The target was a DUF4440 domain-containing protein from Roseobacteraceae.

Target sequence: MRQHRWTHITLAACSAAAFGLGMALPAYADDAADEAAIKGLWQTYSTARVDADAETWLSLWDAEGIQMPPGIPARGFDVLQESVPKAFVPGAVTAMEIDPIDIEIAGDWAFSRGVYSSTRMRDGQEMELDGKFLTILKRQDDGTWKIYRDCFNSNN

Starting binder sequence: MAKEVYDLFGKDPAAAKDIVEKFLKENGLTKYDDEVISQVARYLMEKYDLDDPEDFILLRELVKKLLQ

The two are predicted to dock like this:
Amino acid sequence: MRQHRWTHITLAACSAAAFGLGMALPAYADDAADEAAIKGLWQTYSTARVDADAETWLSLWDAEGIQMPPGIPARGFDVLQESVPKAFVPGAVTAMEIDPIDIEIAGDWAFSRGVYSSTRMRDGQEMELDGKFLTILKRQDDGTWKIYRDCFNSNN
Amino acid sequence: MAKEVYDLFGKDPAAAKDIVEKFLKENGLTKYDDEVISQVARYLMEKYDLDDPEDFILLRELVKKLLQ
């Protein structure tokens, strides 16, 4: 009685359900959830930028992430951790819109291409910027997505 | 430092122009094409200790307007 329950539970639970579920999970369902998570990442990016919330903004980055901005050299996550808290000034960015036109999922990697705009306050005047981006995202061990490479440039 | 450069362009454009023209002269830059505008913007970012990539874009626009 005790030996049968132990052996039966171990064999039935571990072999069929775990392997089958792991292999059988629908790709389209995972892709839809992953697309929603990546869209959520861009929304958090935008709100953190407007709120000048450096800690939240930095939390979106993989530890090996590299930013590739216009006009200045590419910089790694360690440099971003130093510079971003200094650069994020409350009230300086009043609006930001990110439209991730393409999101493509390939296992633990994704890339997103789109357009962005931001409104900045400088000397009491609003200045509008717009541009485009191509971003590589990496799935983390906990299943969340983080920015791995972010390349963007201005339309100006 | 960020507010200092924008106050300069907004409130004292003649002084902003003097700074930009000094840089251009010191570097032998006589054409005001897109690459020269970018070099000036990078110089201003370094001079005023700016790390935000959007400041590069904004400073390019201000420099273009200043040199027109």
């Amino acid at each position: 009685m005790r030996q049968h329950r132990w052996t039966h539970i171990t064999l039935a639970a571990c072999s069929a359900a775990a392997f089958g579920l792991g292999m059988a999970l629908p790709a389209y369902a995972d892709d839809a959830a992953d697309e929603a998570a990546i869209k959520g990442l861009w929304q958090t990016y935008s709100t953190a930028r407007v709120d000048a919330d450096a800690e939240t903004w930095l939390s979106l980055w993989d530890a090996e992430g590299i930013q590739m901005p216009p006009g200045i050299p590419a910089r790694g996550f360690d440099v971003l951790q130093e510079s971003v808290p200094k650069a994020f000034v409350p009230g300086a960015v009043t609006a930001m819109e990110i439209d991730p036109i393409d999101i493509e999922i390939a296992g633990d990697w994704a890339f997103s291409r789109g357009v962005y705009s931001s409104t900045r306050m400088r000397d009491g005047q609003e200045m509008e910027l717009d541009g485009k981006f191509l971003t590589i995202l990496k799935r983390q061990d906990d299943g969340t997505w983080k920015i791995y490479r972010d390349c963007f440039n201005s339309n100006n | 430092m960020a507010k200092e450069v924008y106050d300069l362009f907004g409130k004292d454009p003649a002084a902003a122009k003097d700074i930009v023209e000094k840089f251009l002269k010191e570097n032998g830059l006589t054409k005001y094409d897109d690459e020269v505008i970018s070099q000036v913007a990078r110089y201003l970012m370094e001079k005023y200790d700016l790390d935000d990539p959007e400041d590069f874009i904004l400073l390019r626009e201000l420099v273009k307007k200043l040199l027109q």

All structures and outcomes were computed rather than measured, with each effect judged by comparing predicted interfaces.

The first design introduced R60G into helix 4 of the binder and was predicted to be neutral. R60 had only grazed the target's N156, and glycine made no lasting contact. Nearby, binder D52 gained a salt bridge to target R122 while binder D55 lost one to target R120. The long side chain apparently contributed little, and the starting sequence remained the baseline.

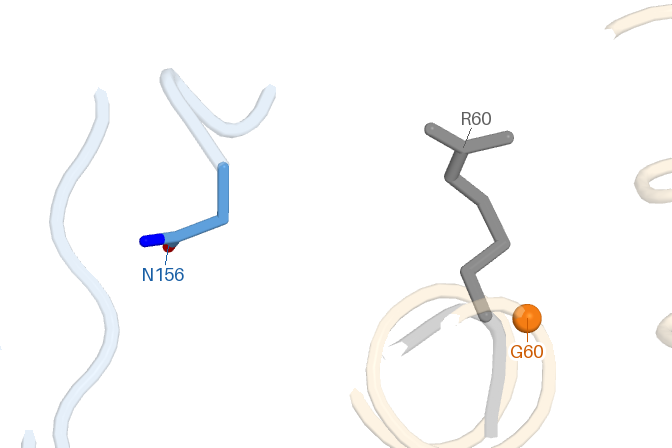
R60G near target N156, with the old side chain in gray, the new one in orange and target residues in blue. Only one of the repeated predictions is pictured each time, with dashes for its possible hydrogen bonds; the text counts only contacts that most of the models share.

With I57L, predicted affinity stayed about level, and the mutation was not kept. Leucine lay against the same target residues as isoleucine, P70, L129 and S154, although binder D51 lost contact with target S83. This patch seemed indifferent to where the aliphatic side chain branched.

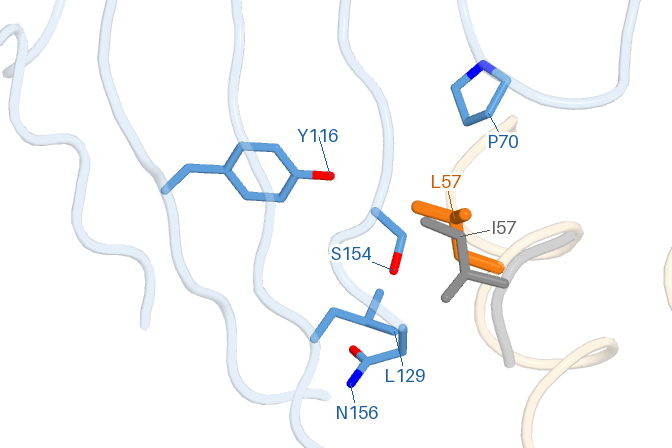
I57L among target P70, Y116, L129, S154 and N156.

P53M was predicted to diminish binding severely and was rejected. In helix 4, the binder's proline had nestled against target P69, R75 and F152. The methionine design could not be placed reliably on the target, so its contacts were unknown. A compact, rigid ring may have supplied both a close fit and a backbone shape that a long, flexible side chain could not.

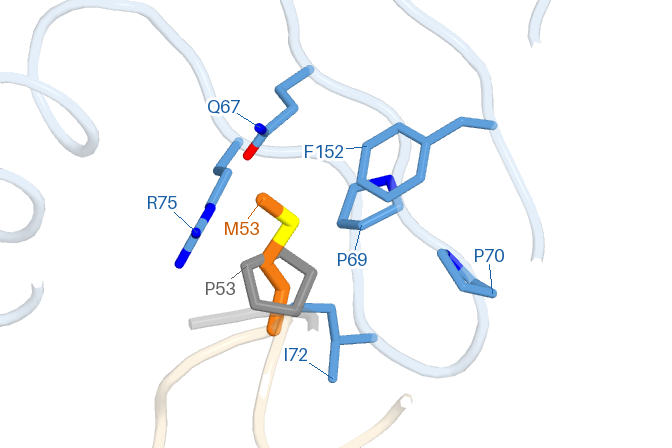
P53M with target Q67, P69, P70, I72, R75 and F152.

D55E made no appreciable difference to computed binding and was set aside. The binder's aspartate had formed salt bridges with target R120 and R122, whereas glutamate, longer by a methylene group, paired with R122 alone. In this background, the bridge to R120 appeared dispensable.

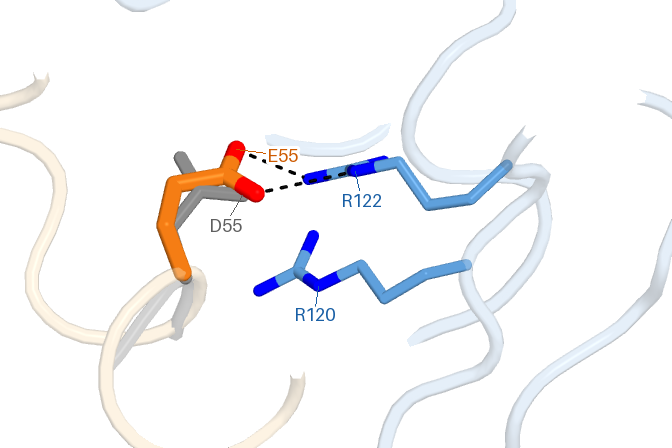
D55E beside target R120 and R122.

E61Y, farther along helix 4, was predicted to be neutral. Glutamate had been at the limit of contact with target N156, and tyrosine instead rested on target M127. Aromatic rings often pair well with methionine, but this contact brought no evident advantage, and the baseline stood.

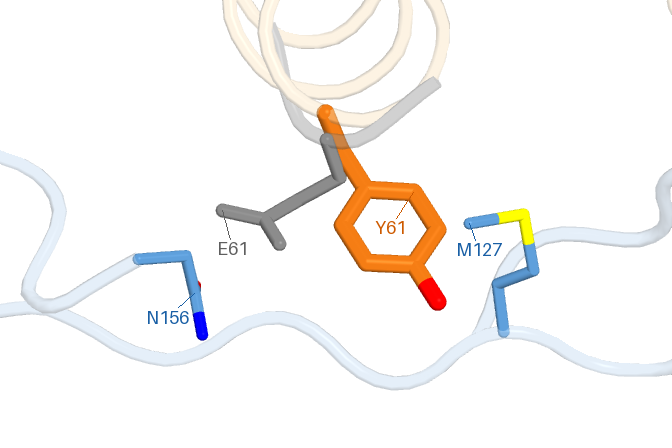
E61Y near target M127 and N156.

At the same position, E61R was predicted to boost binding. In place of glutamate's marginal contact with target N156, arginine formed a hydrogen bond to the backbone of target E128. Its reach and its ability to donate hydrogen bonds probably explained the gain, which came even though binder D55 lost its salt bridge to target R120. This design became the baseline.

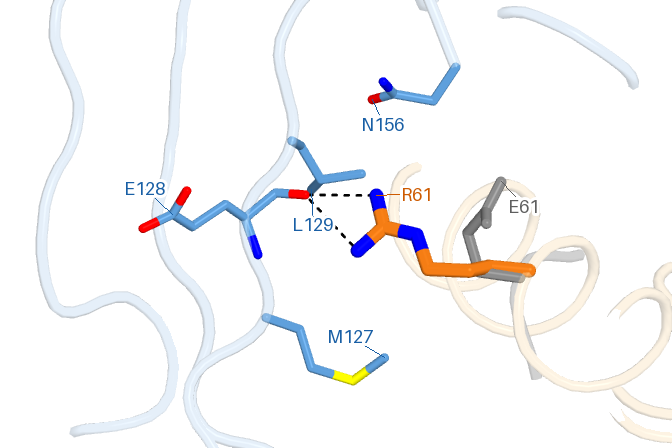
E61R with target M127, E128, L129 and N156.

With E54K, predicted affinity fell steeply, and the mutation was discarded. Binder E54, in helix 4, had hydrogen-bonded to target S118, lain against R120 and L129, and formed a salt bridge with R120. No dependable binding arrangement emerged for the lysine design. A likely cause was repulsion, since the mutation put a positive charge beside a target arginine.

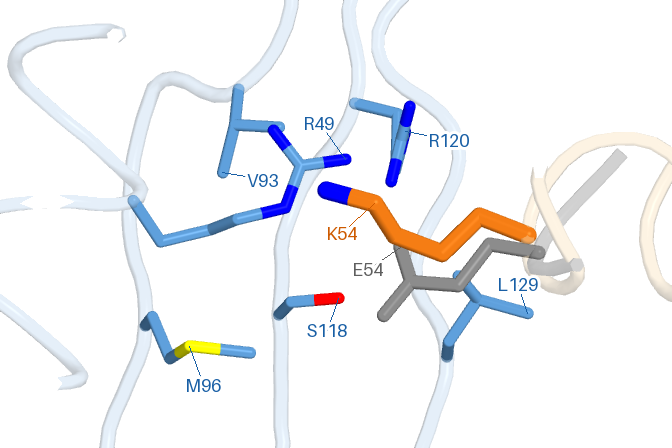
E54K laid onto the earlier design's pose, with target R49, V93, M96, S118, R120 and L129.

Y6F, in helix 1, was computed to be favorable and joined E61R in the baseline. Tyrosine had leaned on target R122, and phenylalanine touched both R122 and M127, suggesting that the ring settled better without its hydroxyl. Elsewhere, binder D51 gained contact with target K86, and binder E54 met target F152 while giving up its hydrogen bond to S118 and salt bridge to R120.

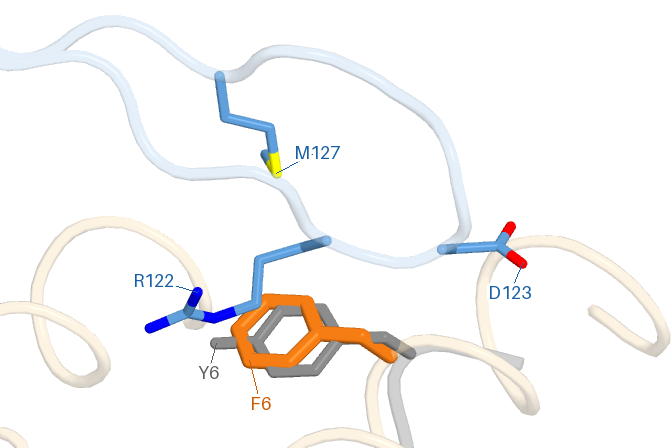
Y6F beside target R122, D123 and M127.

D55E, tried again on this baseline, was predicted to be strongly deleterious and was dropped. Aspartate had paired only with target R122, while glutamate bridged R120 as well. Binder E54 recovered its bonds to target S118 and R120, and binder P53 gained contact with target F152. However, binder D51 came away from target K86 and A87, and binder D52 lost its bridge to target R122. These exchanges did not clearly explain so large a drop, but the effect of the mutation evidently depended on its background.

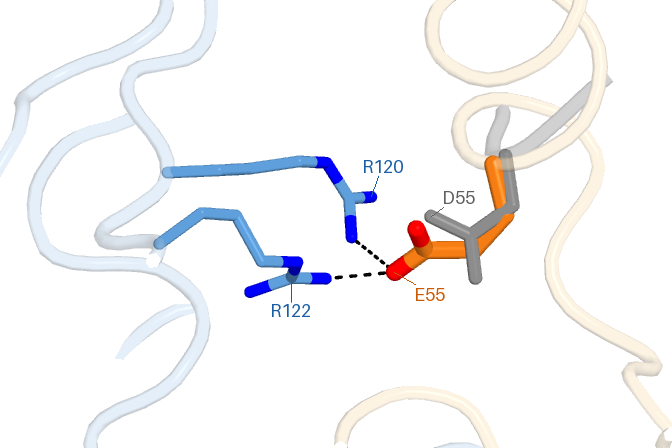
D55E with the target arginines R120 and R122.

F56L, in helix 4, was computed to be unfavorable. Phenylalanine had spread across the target loop residues P70, G71 and I72, whereas leucine reached only G71. A broad, flat ring presumably covered this loop better, and a regained salt bridge between binder E54 and target R120 did not compensate. The binder kept F56.

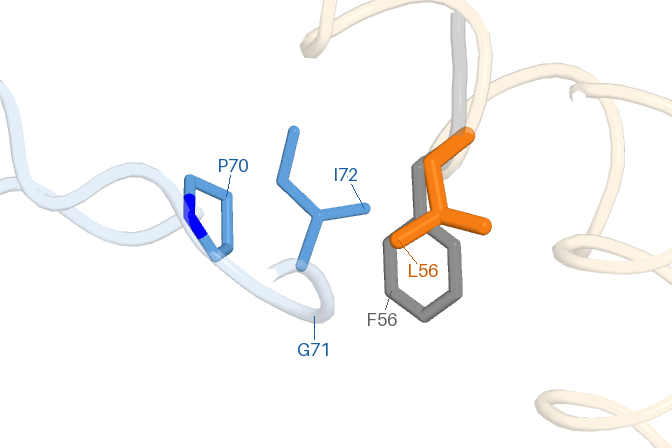
F56L against target P70, G71 and I72.

With D51H, in the binder loop before helix 4, predicted affinity rose. Histidine preserved the backbone hydrogen bond to target R75 and the contacts with K86 and A87, and it also packed against and hydrogen-bonded to S83. The imidazole ring, offering both a flat surface and polar nitrogens, seemed well suited to this target helix. D51H was carried forward with Y6F/E61R.

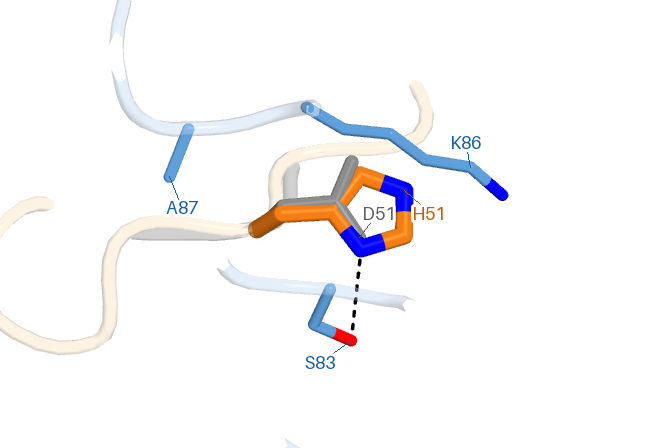
D51H beside target S83, K86 and A87.

E4K, in helix 1, was predicted to diminish binding and was not adopted. Neither glutamate nor lysine made a persistent contact with the target, although the hydrogen bond from binder H51 to target S83 disappeared. Contacts at the mutated site did not explain the result.

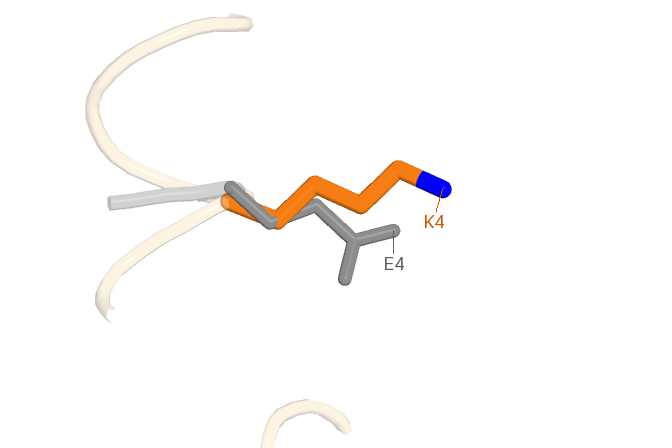
E4K on the binder, with no target residue close enough to be drawn.

E54D left predicted affinity essentially unchanged, and the baseline stayed as it was. The binder's glutamate had by now been hydrogen-bonding to target Y116. Aspartate exchanged that bond for a salt bridge with target R120 while still lying against R120 and L129, so one polar interaction may simply have offset the other.

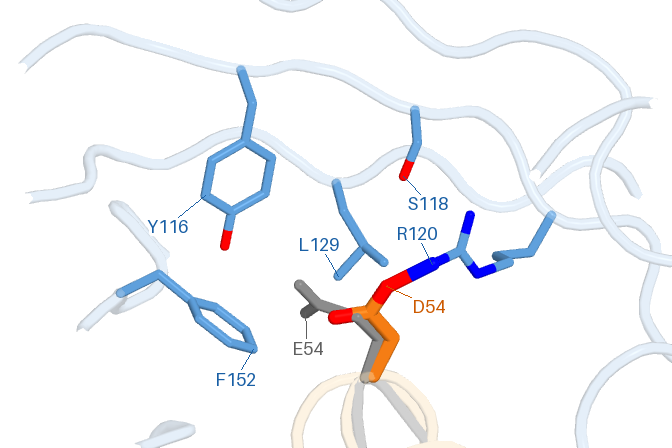
E54D among target Y116, S118, R120, L129 and F152.

F6L was predicted to be deleterious and was rejected. Leucine stayed against target R122 but lost M127. Binder D7 gained packing and a hydrogen bond to the backbone of target D123, and binder P53 met target I72. Against this, the salt bridges from binder K11 to target D123 and from binder D52 to target R122 broke, as did the bond from binder H51 to target S83. The smaller side chain probably could not span the surface that the ring had covered.

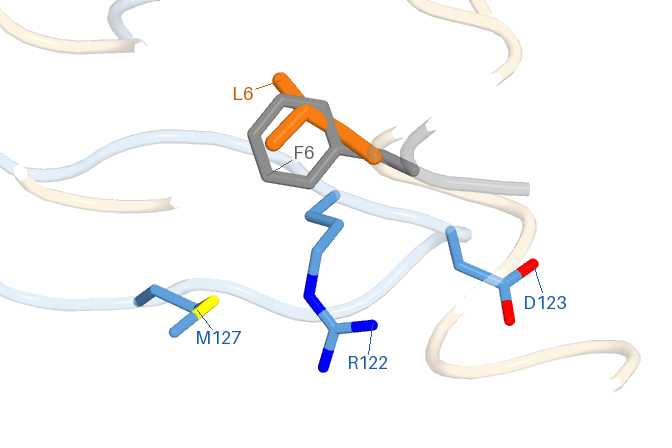
F6L near target R122, D123 and M127.

I57K was computed to be neutral and was not retained. Isoleucine had made packing contacts with target P70, L129 and S154. Lysine lay along P70 and N156 and hydrogen-bonded to N153 and the backbone of S154. Binder P53 also gained contact with target F152, and binder E54 a hydrogen bond to target S154. The site apparently accepted a charge because lysine's tip could find polar partners while its hydrocarbon stem still packed.

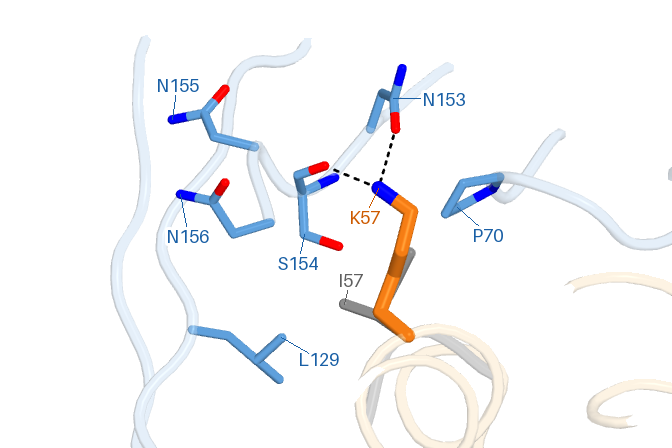
I57K with target P70, L129, N153, S154, N155 and N156.

Predicted affinity fell with R61V, so arginine was retained. It had hydrogen-bonded to the backbone of target E128 and to N156, whereas valine merely brushed M127 and N156. Binder E54 switched its polar partners from target Y116 to S118 and R120, and binder H51 and D52 lost their bonds to target S83 and R122, respectively. Together with the glutamate and tyrosine designs, this suggested that position 61 benefited from a long, flexible hydrogen-bond donor.

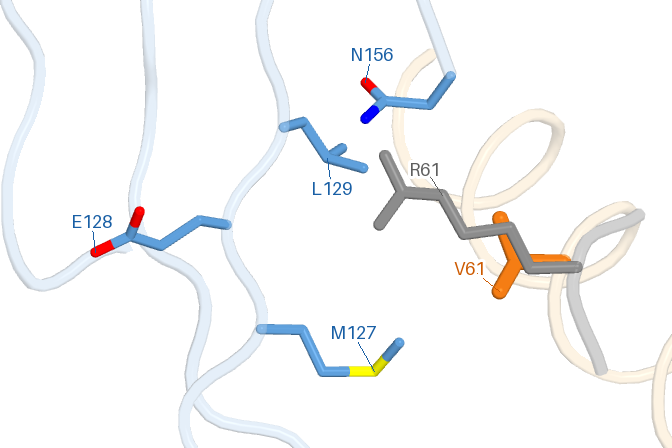
R61V near target M127, E128, L129 and N156.

F6K was computed to be highly unfavorable and was discarded. Like leucine, lysine touched target R122 but not M127, and binder H51 and D52 again lost their bonds to target S83 and R122. Binder P53 gained contacts with target I72 and F152, and binder E54 moved its hydrogen bond from target Y116 to S118. Placing a positive charge beside target R122 plausibly added to the cost of removing the ring.

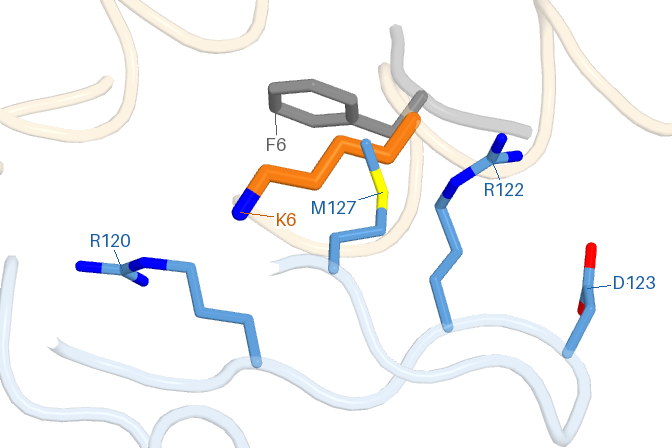
F6K with target R120, R122, D123 and M127.

E54M was predicted to be beneficial and entered the baseline. Glutamate had hydrogen-bonded to target Y116 and rested on R120 and L129. Methionine gave up the hydrogen bond but fitted against target P70, Y116, R120, L129 and F152. Despite its arginine, this pocket appeared to favor a flexible nonpolar side chain, while tolerating either acid and disfavoring lysine.

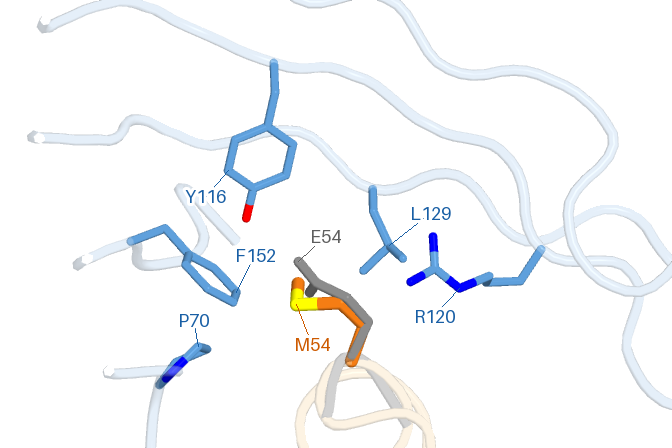
E54M among target P70, Y116, R120, L129 and F152.

D52L, in the loop before helix 4, was predicted to diminish binding drastically and was rejected. The binder's aspartate had formed salt bridges with target R49, R120 and R122, and with leucine the binder's position on the target became uncertain. A hydrocarbon side chain could not balance this cluster of positive charges, so the mutation probably removed an electrostatic anchor.

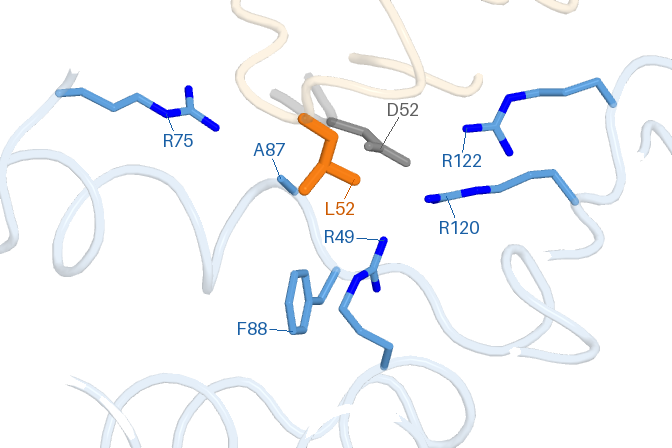
D52L with target R49, R75, A87, F88, R120 and R122.

The best design overall carried Y6F/D51H/E54M/E61R. Its predicted binding was far better than that of the starting binder, and its interface was modelled with confidence.

Final binder sequence: MAKEVFDLFGKDPAAAKDIVEKFLKENGLTKYDDEVISQVARYLMEKYDLHDPMDFILLRRLVKKLLQ

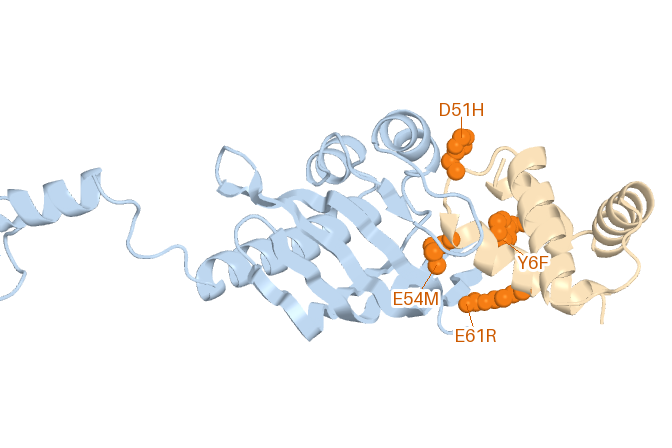
The whole final complex, with the target in pale blue, the binder in pale orange and the side chains that differ from the start as orange spheres.

Taken together, the predictions favored a binder that met this target with helix 4 and the preceding loop, supported by helix 1. They favored aspartate at binder position 52, facing target R49, R120 and R122, with another at 55 pairing with R122. Beside these charges they favored nonpolar packing: proline at 53 against target P69 and R75, methionine at 54 in the pocket lined by target Y116, L129 and F152, and phenylalanine at 56 across the target loop from P70 to I72. Binder L58 lay on target R120, M127 and L129 but was never varied.

Around this center, the preferred binder residues were phenylalanine at 6, spanning target R122 and M127, histidine at 51, bonding to target S83, and arginine at 61, reaching the backbone of target E128. Binder position 57 tolerated leucine or lysine, and position 60 tolerated glycine.

The predictions argued against lysine at binder positions 6 and 54, close to the target's arginines, and against leucine at 52 or methionine at 53. They also disfavored smaller aliphatic side chains at 6, 56 and 61 and, for less clear reasons, lysine at 4. Even the conservative D55E was best avoided once Y6F/E61R was in place.